Biochemist: The target is a fungal gamma-glutamylcyclotransferase, from leotiomyceta: MSPTKPPQTLYFGYGSNLWLHQMHQRCPTSTYHGIARLKQFRWIINARGYANIVALQAETLTKTPSYENEVWGLIYSLSPKDEERLDRNEGVPVAYTKEMLEVEFWAVRDQDPPDVKGRSEMRSVLVYINRILVEADKPKTEYVFRMNMGIRDALAQGVPRGYVEQVMRNFIPEDESGGDGESGKELAMKQAEDFEDGL

The starting design is an 85-residue minibinder: SRRERRRRQIAQLLAAVRALRRFMNTSDDPEELQEAFAELAERLRAVRQAQIEDGDPEELRARFEEVAIEVFRLFDRFRAKYGGR

The two are predicted to dock like this:
């Protein structure tokens, strides 16, 4: 009897791993499955200059829907080997810690991106989170380019434009002058390709 | 509670700093990096002690956040040194 494939971990990427190319470079055996929404969290850039999510107190929030009270991202499956690689890249357990959270999930359709107007399914997914550095700050210059590549891919996959415009653009400028031009692009491309530069 | 969560965060960050210092003590690391983590550990212990003594919650929060930012930034420097070479 052939051995079965080891269990895969569902991973929720909400930062620069929205960039499909970068994710495949970092986790070569990962598979993209669709998009997801995490409620009762807020997306920020924190004091490290990278993406983070911050839990909100449910009892103090209004019931009115707001993109500022949720996080949108992409769902990937990870082999155990690729999860180990990602843990190192995310600086676990110092820079980020790992948690399993519940998200609303919309799967890719055969030849079409996910459709958020369709039915969602609840999924328990791995997130990398810093529960200590929860205050908003500015992105590192080189991170802006990688985030913009990720935003492009996220929009193509059906992440709401309103979320990008009302939340992410508060931190990530859209135009080229928001980065450090050629230097920022070269560093970002190397960071996407060179797993060994992250511990 | 907020107080209990803070205590756990302080303990977690202290443990991480101590583990990094032990790793560096078994290699030929620059004295500056080793001393920087040692200073941050001392500051974290001071915050822990002030919390035990029921210090002002807002002052303690600000002190902890300041130290935590420095720990994470120094950790990023550590990763740049040991991550690719």
């Amino acid at each position: 009897m052939s051995p079965t494939k080891p269990p895969q971990t569902l991973y929720f990427g909400y930062g620069s791993n929205l960039w499909l190319h970068q994710m495949h470079q970092r986790c070569p055996t990962s598979t993209y499955h669709g998009i997801a929404r995490l409620k009762q969290f807020r997306w920020i850039i924190n004091a490290r200059g990278y993406a983070n999510i911050v839990a909100l107190q449910a009892e103090t929030l209004t019931k009115t829907p707001s993109y500022e009270n949720e996080v949108w991202g992409l769902i990937y499956s990870l082999s155990p080997k690729d999860e180990e690689r990602l843990d190192r890249n995310e600086g676990v357990p110092v820079a980020y810690t790992k948690e399993m959270l519940e998200v609303e999930f919309w799967a890719v359709r055969d030849q079409d991106p996910p459709d958020v107007k369709g039915r969602s399914e609840m999924r328990s997914v791995l997130v990398y989170i810093n529960r200590i550095l929860v205050e908003a700050d500015k992105p590192k210059t080189e991170y802006v380019f990688r985030m913009n590549m990720g935003i492009r891919d996220a929009l193509a996959q059906g992440v709401p434009r309103g979320y990008v415009e009302q939340v992410m653009r508060n931190f990530i400028p859209e135009d080229e002058s928001g980065g450090d031009g050629e230097s920022g692009k070269e560093l970002a491309m190397k960071q996407a390709e060179d797993f060994e530069d992250g511990l | 509670s907020r107080r209990e969560r803070r205590r756990r965060q302080i303990a977690q960050l202290l443990a991480a700093v101590r583990a990094l210092r032990r790793f560096m003590n078994t290699s030929d690391d620059p004295e500056e990096l080793q001393e920087a983590f040692a200073e941050l550990a001392e500051r974290l212990r001071a915050v822990r002690q002030a919390q035990i003594e029921d210090g002002d919650p807002e002052e303690l929060r600000a002190r902890f956040e300041e130290v935590a930012i420095e720990v994470f930034r120094l950790f990023d420097r550590f990763r740049a040194k040991y991550g690719g070479r």

Where does it sit?

Structural biologist: Mostly against target loops. Binder Q9 and L13 in helix 1, with F64 and F72 in helix 3, surround target I132. Binder F75 lies on target G91, V94 and A95, and binder D76 forms a salt bridge with target R48. All structures and binding effects here are computed, not measured. Each trial mutates the best binder so far, the template.

Biochemist: If the template acquires A38->V, F72->L, D76->E and G84->F, which way does binding move?

Structural biologist: Sharply downward, by prediction, with no reliable pose. Leucine offers less surface than the F72 ring, and the longer glutamate may misalign the bridge to target R48, but neither effect is isolated.

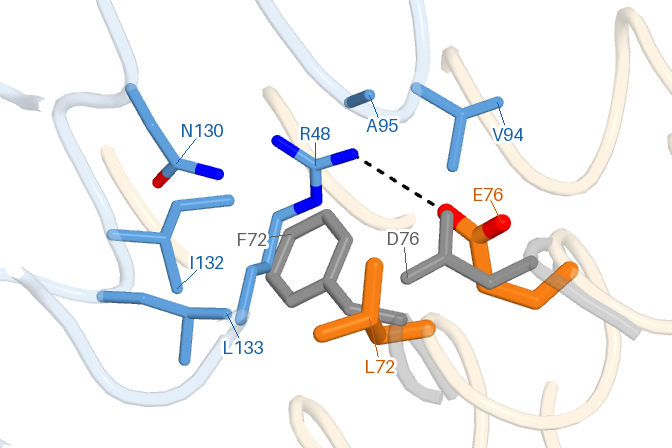
F72->L and D76->E, with old side chains gray, new ones orange, and target residues, including R48, V94 and I132, blue. Only one of the repeated predictions is pictured each time, with dashes for its possible hydrogen bonds; the text counts only contacts that most of the models share.

Biochemist: How do A68->M, F72->R, F75->M and R79->K look for binding?

Structural biologist: Very poor; predicted binding deteriorates greatly, and the binder's placement becomes uncertain. Two interface rings disappear, and arginine at 72 could repel target R48.

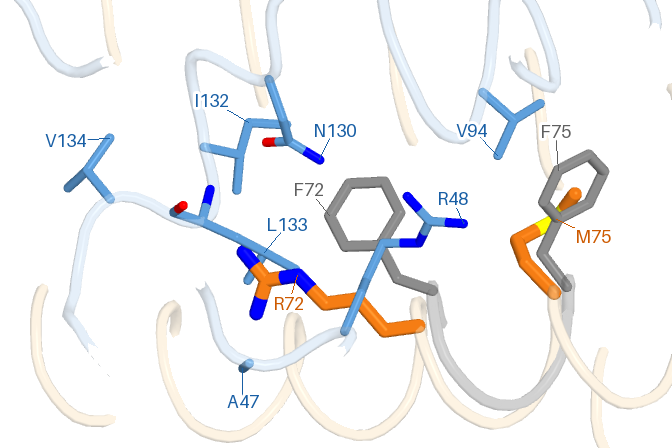
F72->R and F75->M, laid onto the template's pose near target R48, V94 and I132.

Biochemist: Does the variant with A68->G and F75->Q bind more tightly or more loosely?

Structural biologist: Far more loosely in the model, which finds no dependable arrangement. Polar glutamine may suit target V94 and A95 poorly. Binder A68 only grazes the target, but glycine there could weaken helix 3.

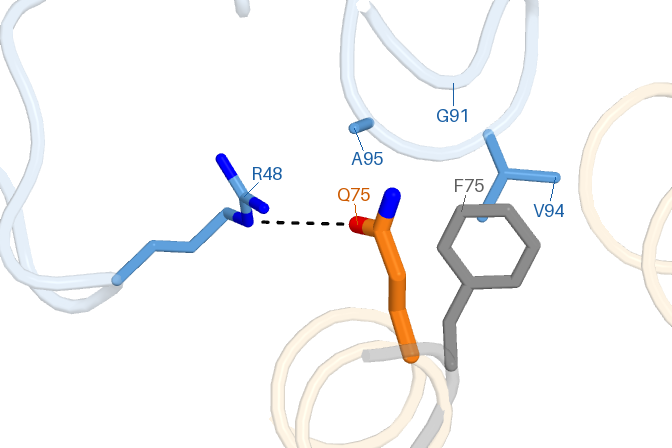
F75->Q beside target G91, V94 and A95.

Biochemist: Are E65->H and I69->V expected to increase affinity?

Structural biologist: Yes, a large increase is expected, and both enter the template. In helix 3, E65 sits near another negative charge, target E135. Histidine packs against that residue instead, and binder R61 gains a salt bridge to it, so relieved repulsion is a plausible cause. The smaller V69 keeps contact with target A47 but loses its packing against L133, while binder Q12 now meets target I132. The two mutations' contributions cannot be separated.

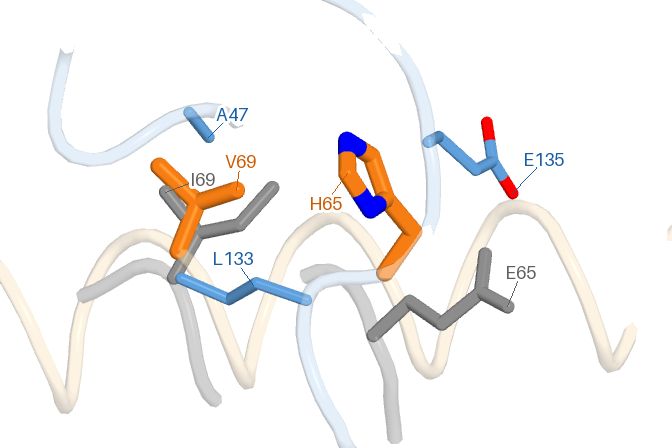
E65->H and I69->V with target A47, L133 and E135.

Biochemist: Suppose the template takes R5->M, Q9->F, F72->R and R85->K. Where does binding go?

Structural biologist: Steeply downward, the prediction says, without a trustworthy pose. Phenylalanine cannot supply a side-chain hydrogen bond where Q9 meets the backbone of target R131, and arginine again brings charge into the largely nonpolar surroundings of F72. The binder's terminal R85 only brushes target D194.

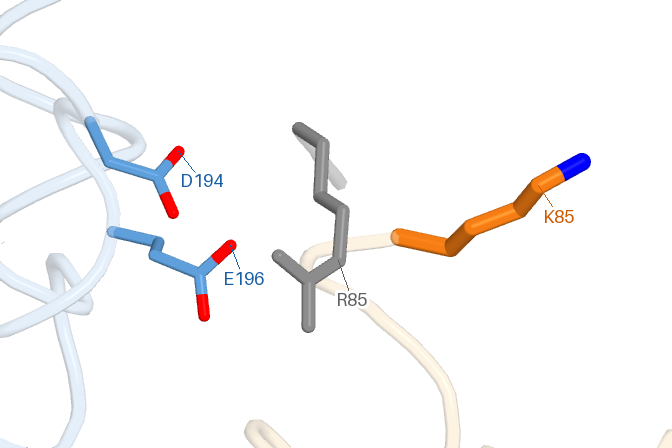
R85->K, laid onto the template's pose near target D194 and E196.

Biochemist: How do F72->H and K81->E look?

Structural biologist: Unremarkable, with predicted binding about unchanged, so the template stays. Histidine keeps the packing against target R48 and L133, trading the rest for hydrogen bonds to target N130 and the V94 backbone. Binder V69 loses its packing against target A47, and binder R79 a hydrogen bond to the target R88 backbone, so gains and losses may cancel. Position 81 makes no lasting contact either way.

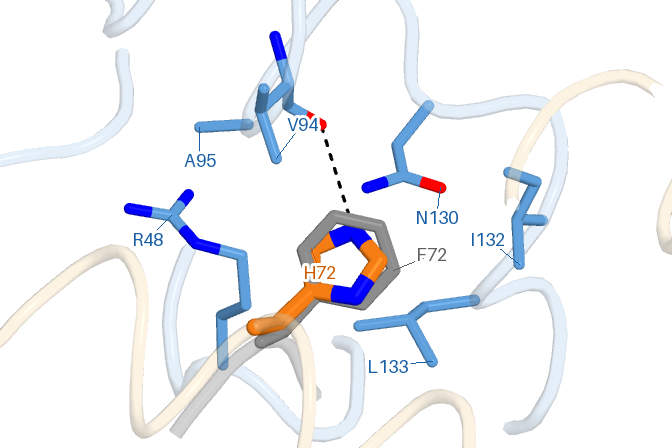
F72->H among target R48, V94, N130 and L133.

Biochemist: Is binding tighter or looser with Q12->M, L13->K, F75->L and R79->H?

Structural biologist: Much looser, as modelled, and the pose is unresolved. Lysine puts charge where L13 touches hydrophobic target I132, leucine shrinks binder position 75, and histidine may not reach the target R88 and N89 backbone as R79 does. Any of these could contribute.

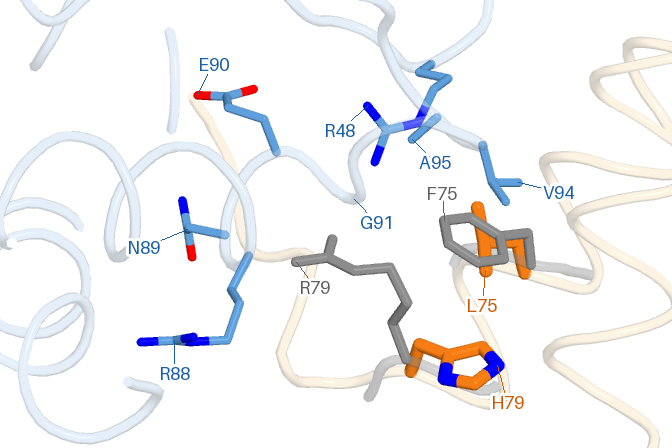
F75->L and R79->H near target R88, N89, G91 and V94.

Biochemist: Should Q12->A, A15->R, F23->M and F37->H raise affinity?

Structural biologist: Yes, an increase is expected, and all four are carried forward. In helix 1, A12 still rests on target I132, and M23 begins to graze target V94. Binder positions 15 and 37 make no steady contact before or after. Binder R5 now engages target Q57, and binder Q9 moves its hydrogen bond from the backbone of target R131 to that of I132, though Q9 and V69 lose packing. Helix 1 may settle differently, but the contacts single out no mutation.

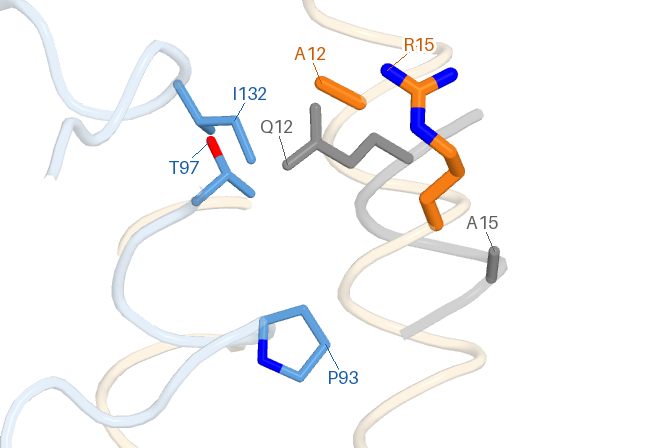
Q12->A and A15->R with target P93, T97 and I132.

Biochemist: If S27->A and F72->H are added, which direction does binding take?

Structural biologist: Upward, by prediction, making this the template. Histidine gives up the packing against target V94 and A95, retains R48, I132 and L133, and hydrogen-bonds to N130. A polar ring seems to suit this mixed surface. Binder M23 now rests against target V94, perhaps covering what histidine leaves, which could explain why the earlier histidine trial is flat. However, the accompanying mutations differ too, and S27->A, in a loop without steady target contact, may act indirectly.

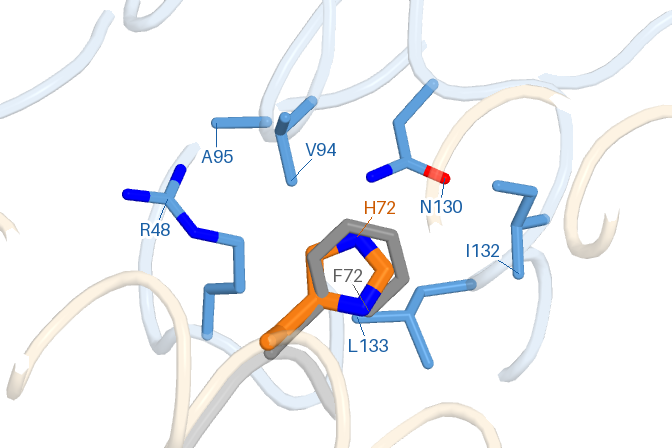
F72->H beside target R48, N130, I132 and L133.

Biochemist: What is the outlook for R5->T and F64->I?

Structural biologist: Poor; computed binding deteriorates. Short, neutral threonine loses arginine's packing against target Q57 and its salt bridge to E59, while isoleucine scarcely reaches target I132, which F64 covers. Binder Q9 and A68 gain packing there, but A12 and M23 lose theirs.

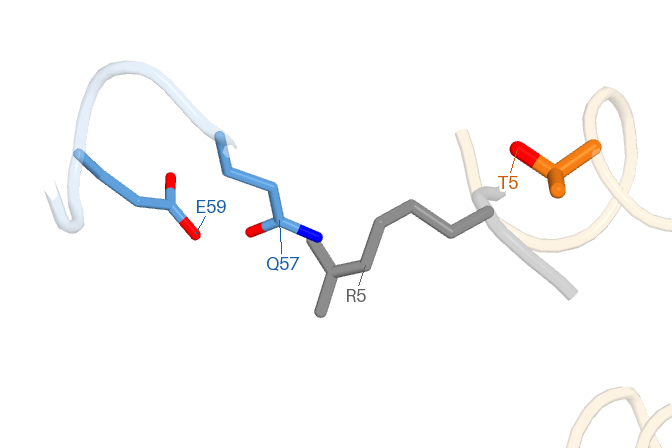
R5->T with target Q57 and E59.

Biochemist: Do R8->V and F64->D tighten or loosen binding?

Structural biologist: They are predicted to loosen it greatly. Position 8 has no stable contact with either side chain, so suspicion falls on aspartate, a small, charged replacement for a ring against target I132. That contact vanishes, and binder H72 loses its hold on the same residue.

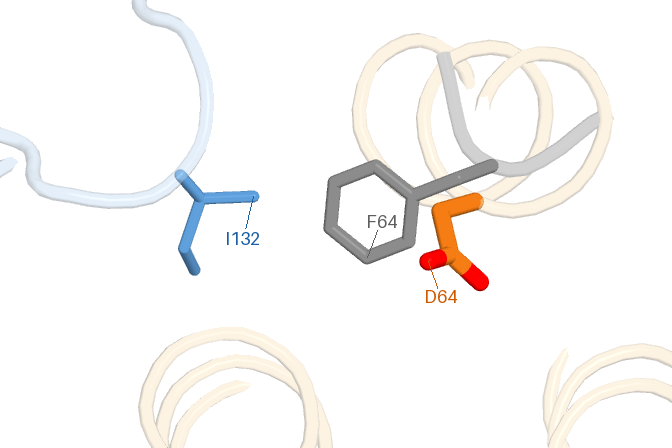
F64->D beside target I132.

Biochemist: Is higher affinity expected from A12->G, L20->R, M23->H and F75->H?

Structural biologist: No; a large decrease is expected, with no convincing placement. Three nonpolar binder side chains around target V94 become polar or charged, probably spoiling that patch, and glycine removes the methyl group that meets target I132.

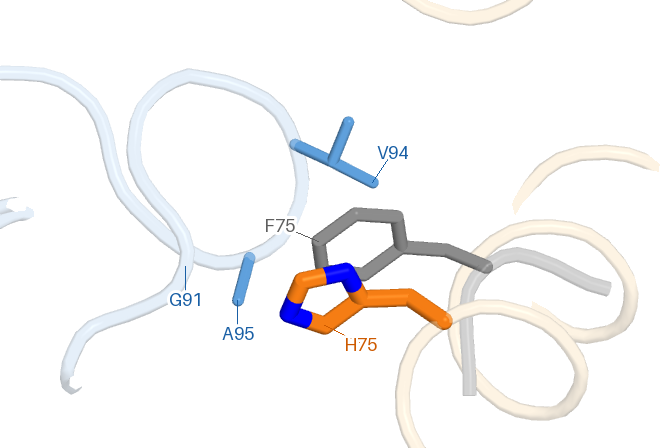
F75->H with target G91, V94 and A95.

Biochemist: Were the template to gain R8->Q and R61->Y, where would binding move?

Structural biologist: Probably nowhere; the prediction stays flat, and neither is kept. Tyrosine still packs against target E135 and replaces the salt bridge with a hydrogen bond, apparently a fair exchange. Binder H72 adds a hydrogen bond to the target V94 backbone, and position 8 remains unengaged.

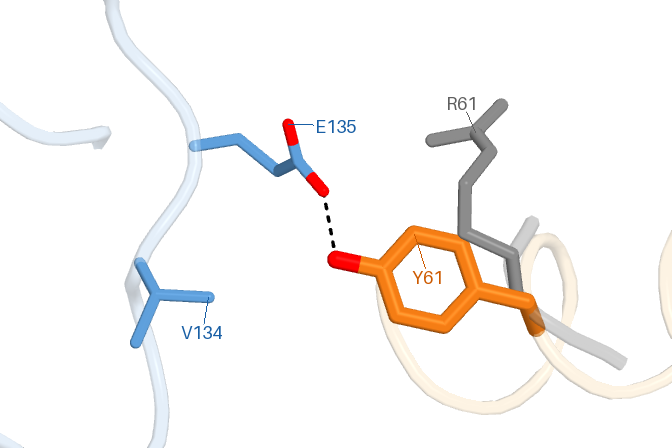
R61->Y near target V134 and E135.

Biochemist: How does binding look with R5->L, Q9->M, R61->Q and F75->L?

Structural biologist: Far weaker in the model, with no credible pose. The binder gives up the charges that pair with target E59 and E135, the amide at Q9 and the ring at F75, so the cause is ambiguous.

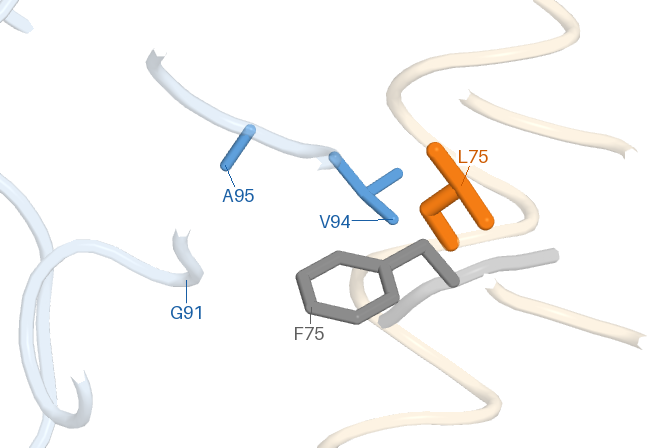
F75->L, laid onto the template's pose near target G91, V94 and A95.

Biochemist: Does a variant with R5->N, A16->L, V69->Y and F75->V hold more tightly or more loosely?

Structural biologist: Much more loosely, by prediction, and its position is uncertain. Binder A16 and V69 touch the target only lightly, yet larger replacements might crowd it. Asparagine also removes the charge facing target E59, and valine probably cannot span target G91, V94 and A95.

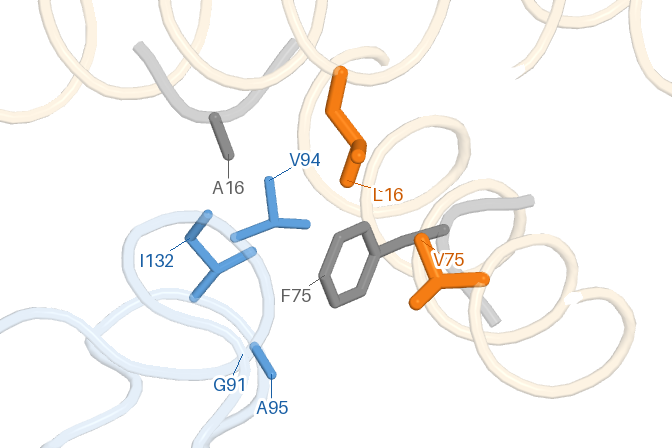
F75->V and A16->L with target G91, V94, A95 and I132.

Biochemist: Which design is best overall?

Structural biologist: The one carrying Q12->A, A15->R, F23->M, S27->A, F37->H, E65->H, I69->V and F72->H, predicted to bind far better than the start: SRRERRRRQIAALLRAVRALRRMMNTADDPEELQEAHAELAERLRAVRQAQIEDGDPEELRARFHEVAVEVHRLFDRFRAKYGGR

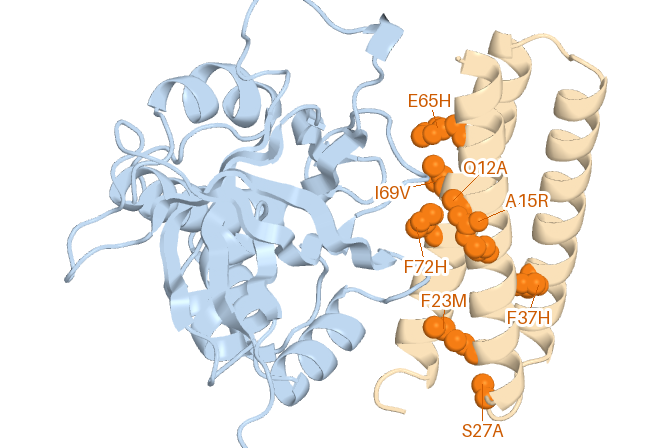
The final complex, with the target pale blue, the binder pale orange, and side chains differing from the start as orange spheres.

Biochemist: What does this target want from a binder?

Structural biologist: The predictions favor nonpolar cover for target I132, from binder A12, L13 and F64, and for the target loop from G91 to A95, from binder A19, M23 and F75. At binder position 72 they favor a ring, either phenylalanine or a histidine that also bonds to target N130.

Around that core, they favor complementary polar groups: binder R5 for target E59, binder D76 for target R48, and binder Q9 and R79 for the target backbone. Target E135 is suited by histidine at 65 with arginine or tyrosine at 61.

They argue against acids at 64 or 65, arginine at 72, and replacing F75. Every variant lacking F75 fares far worse, although each also carries other mutations.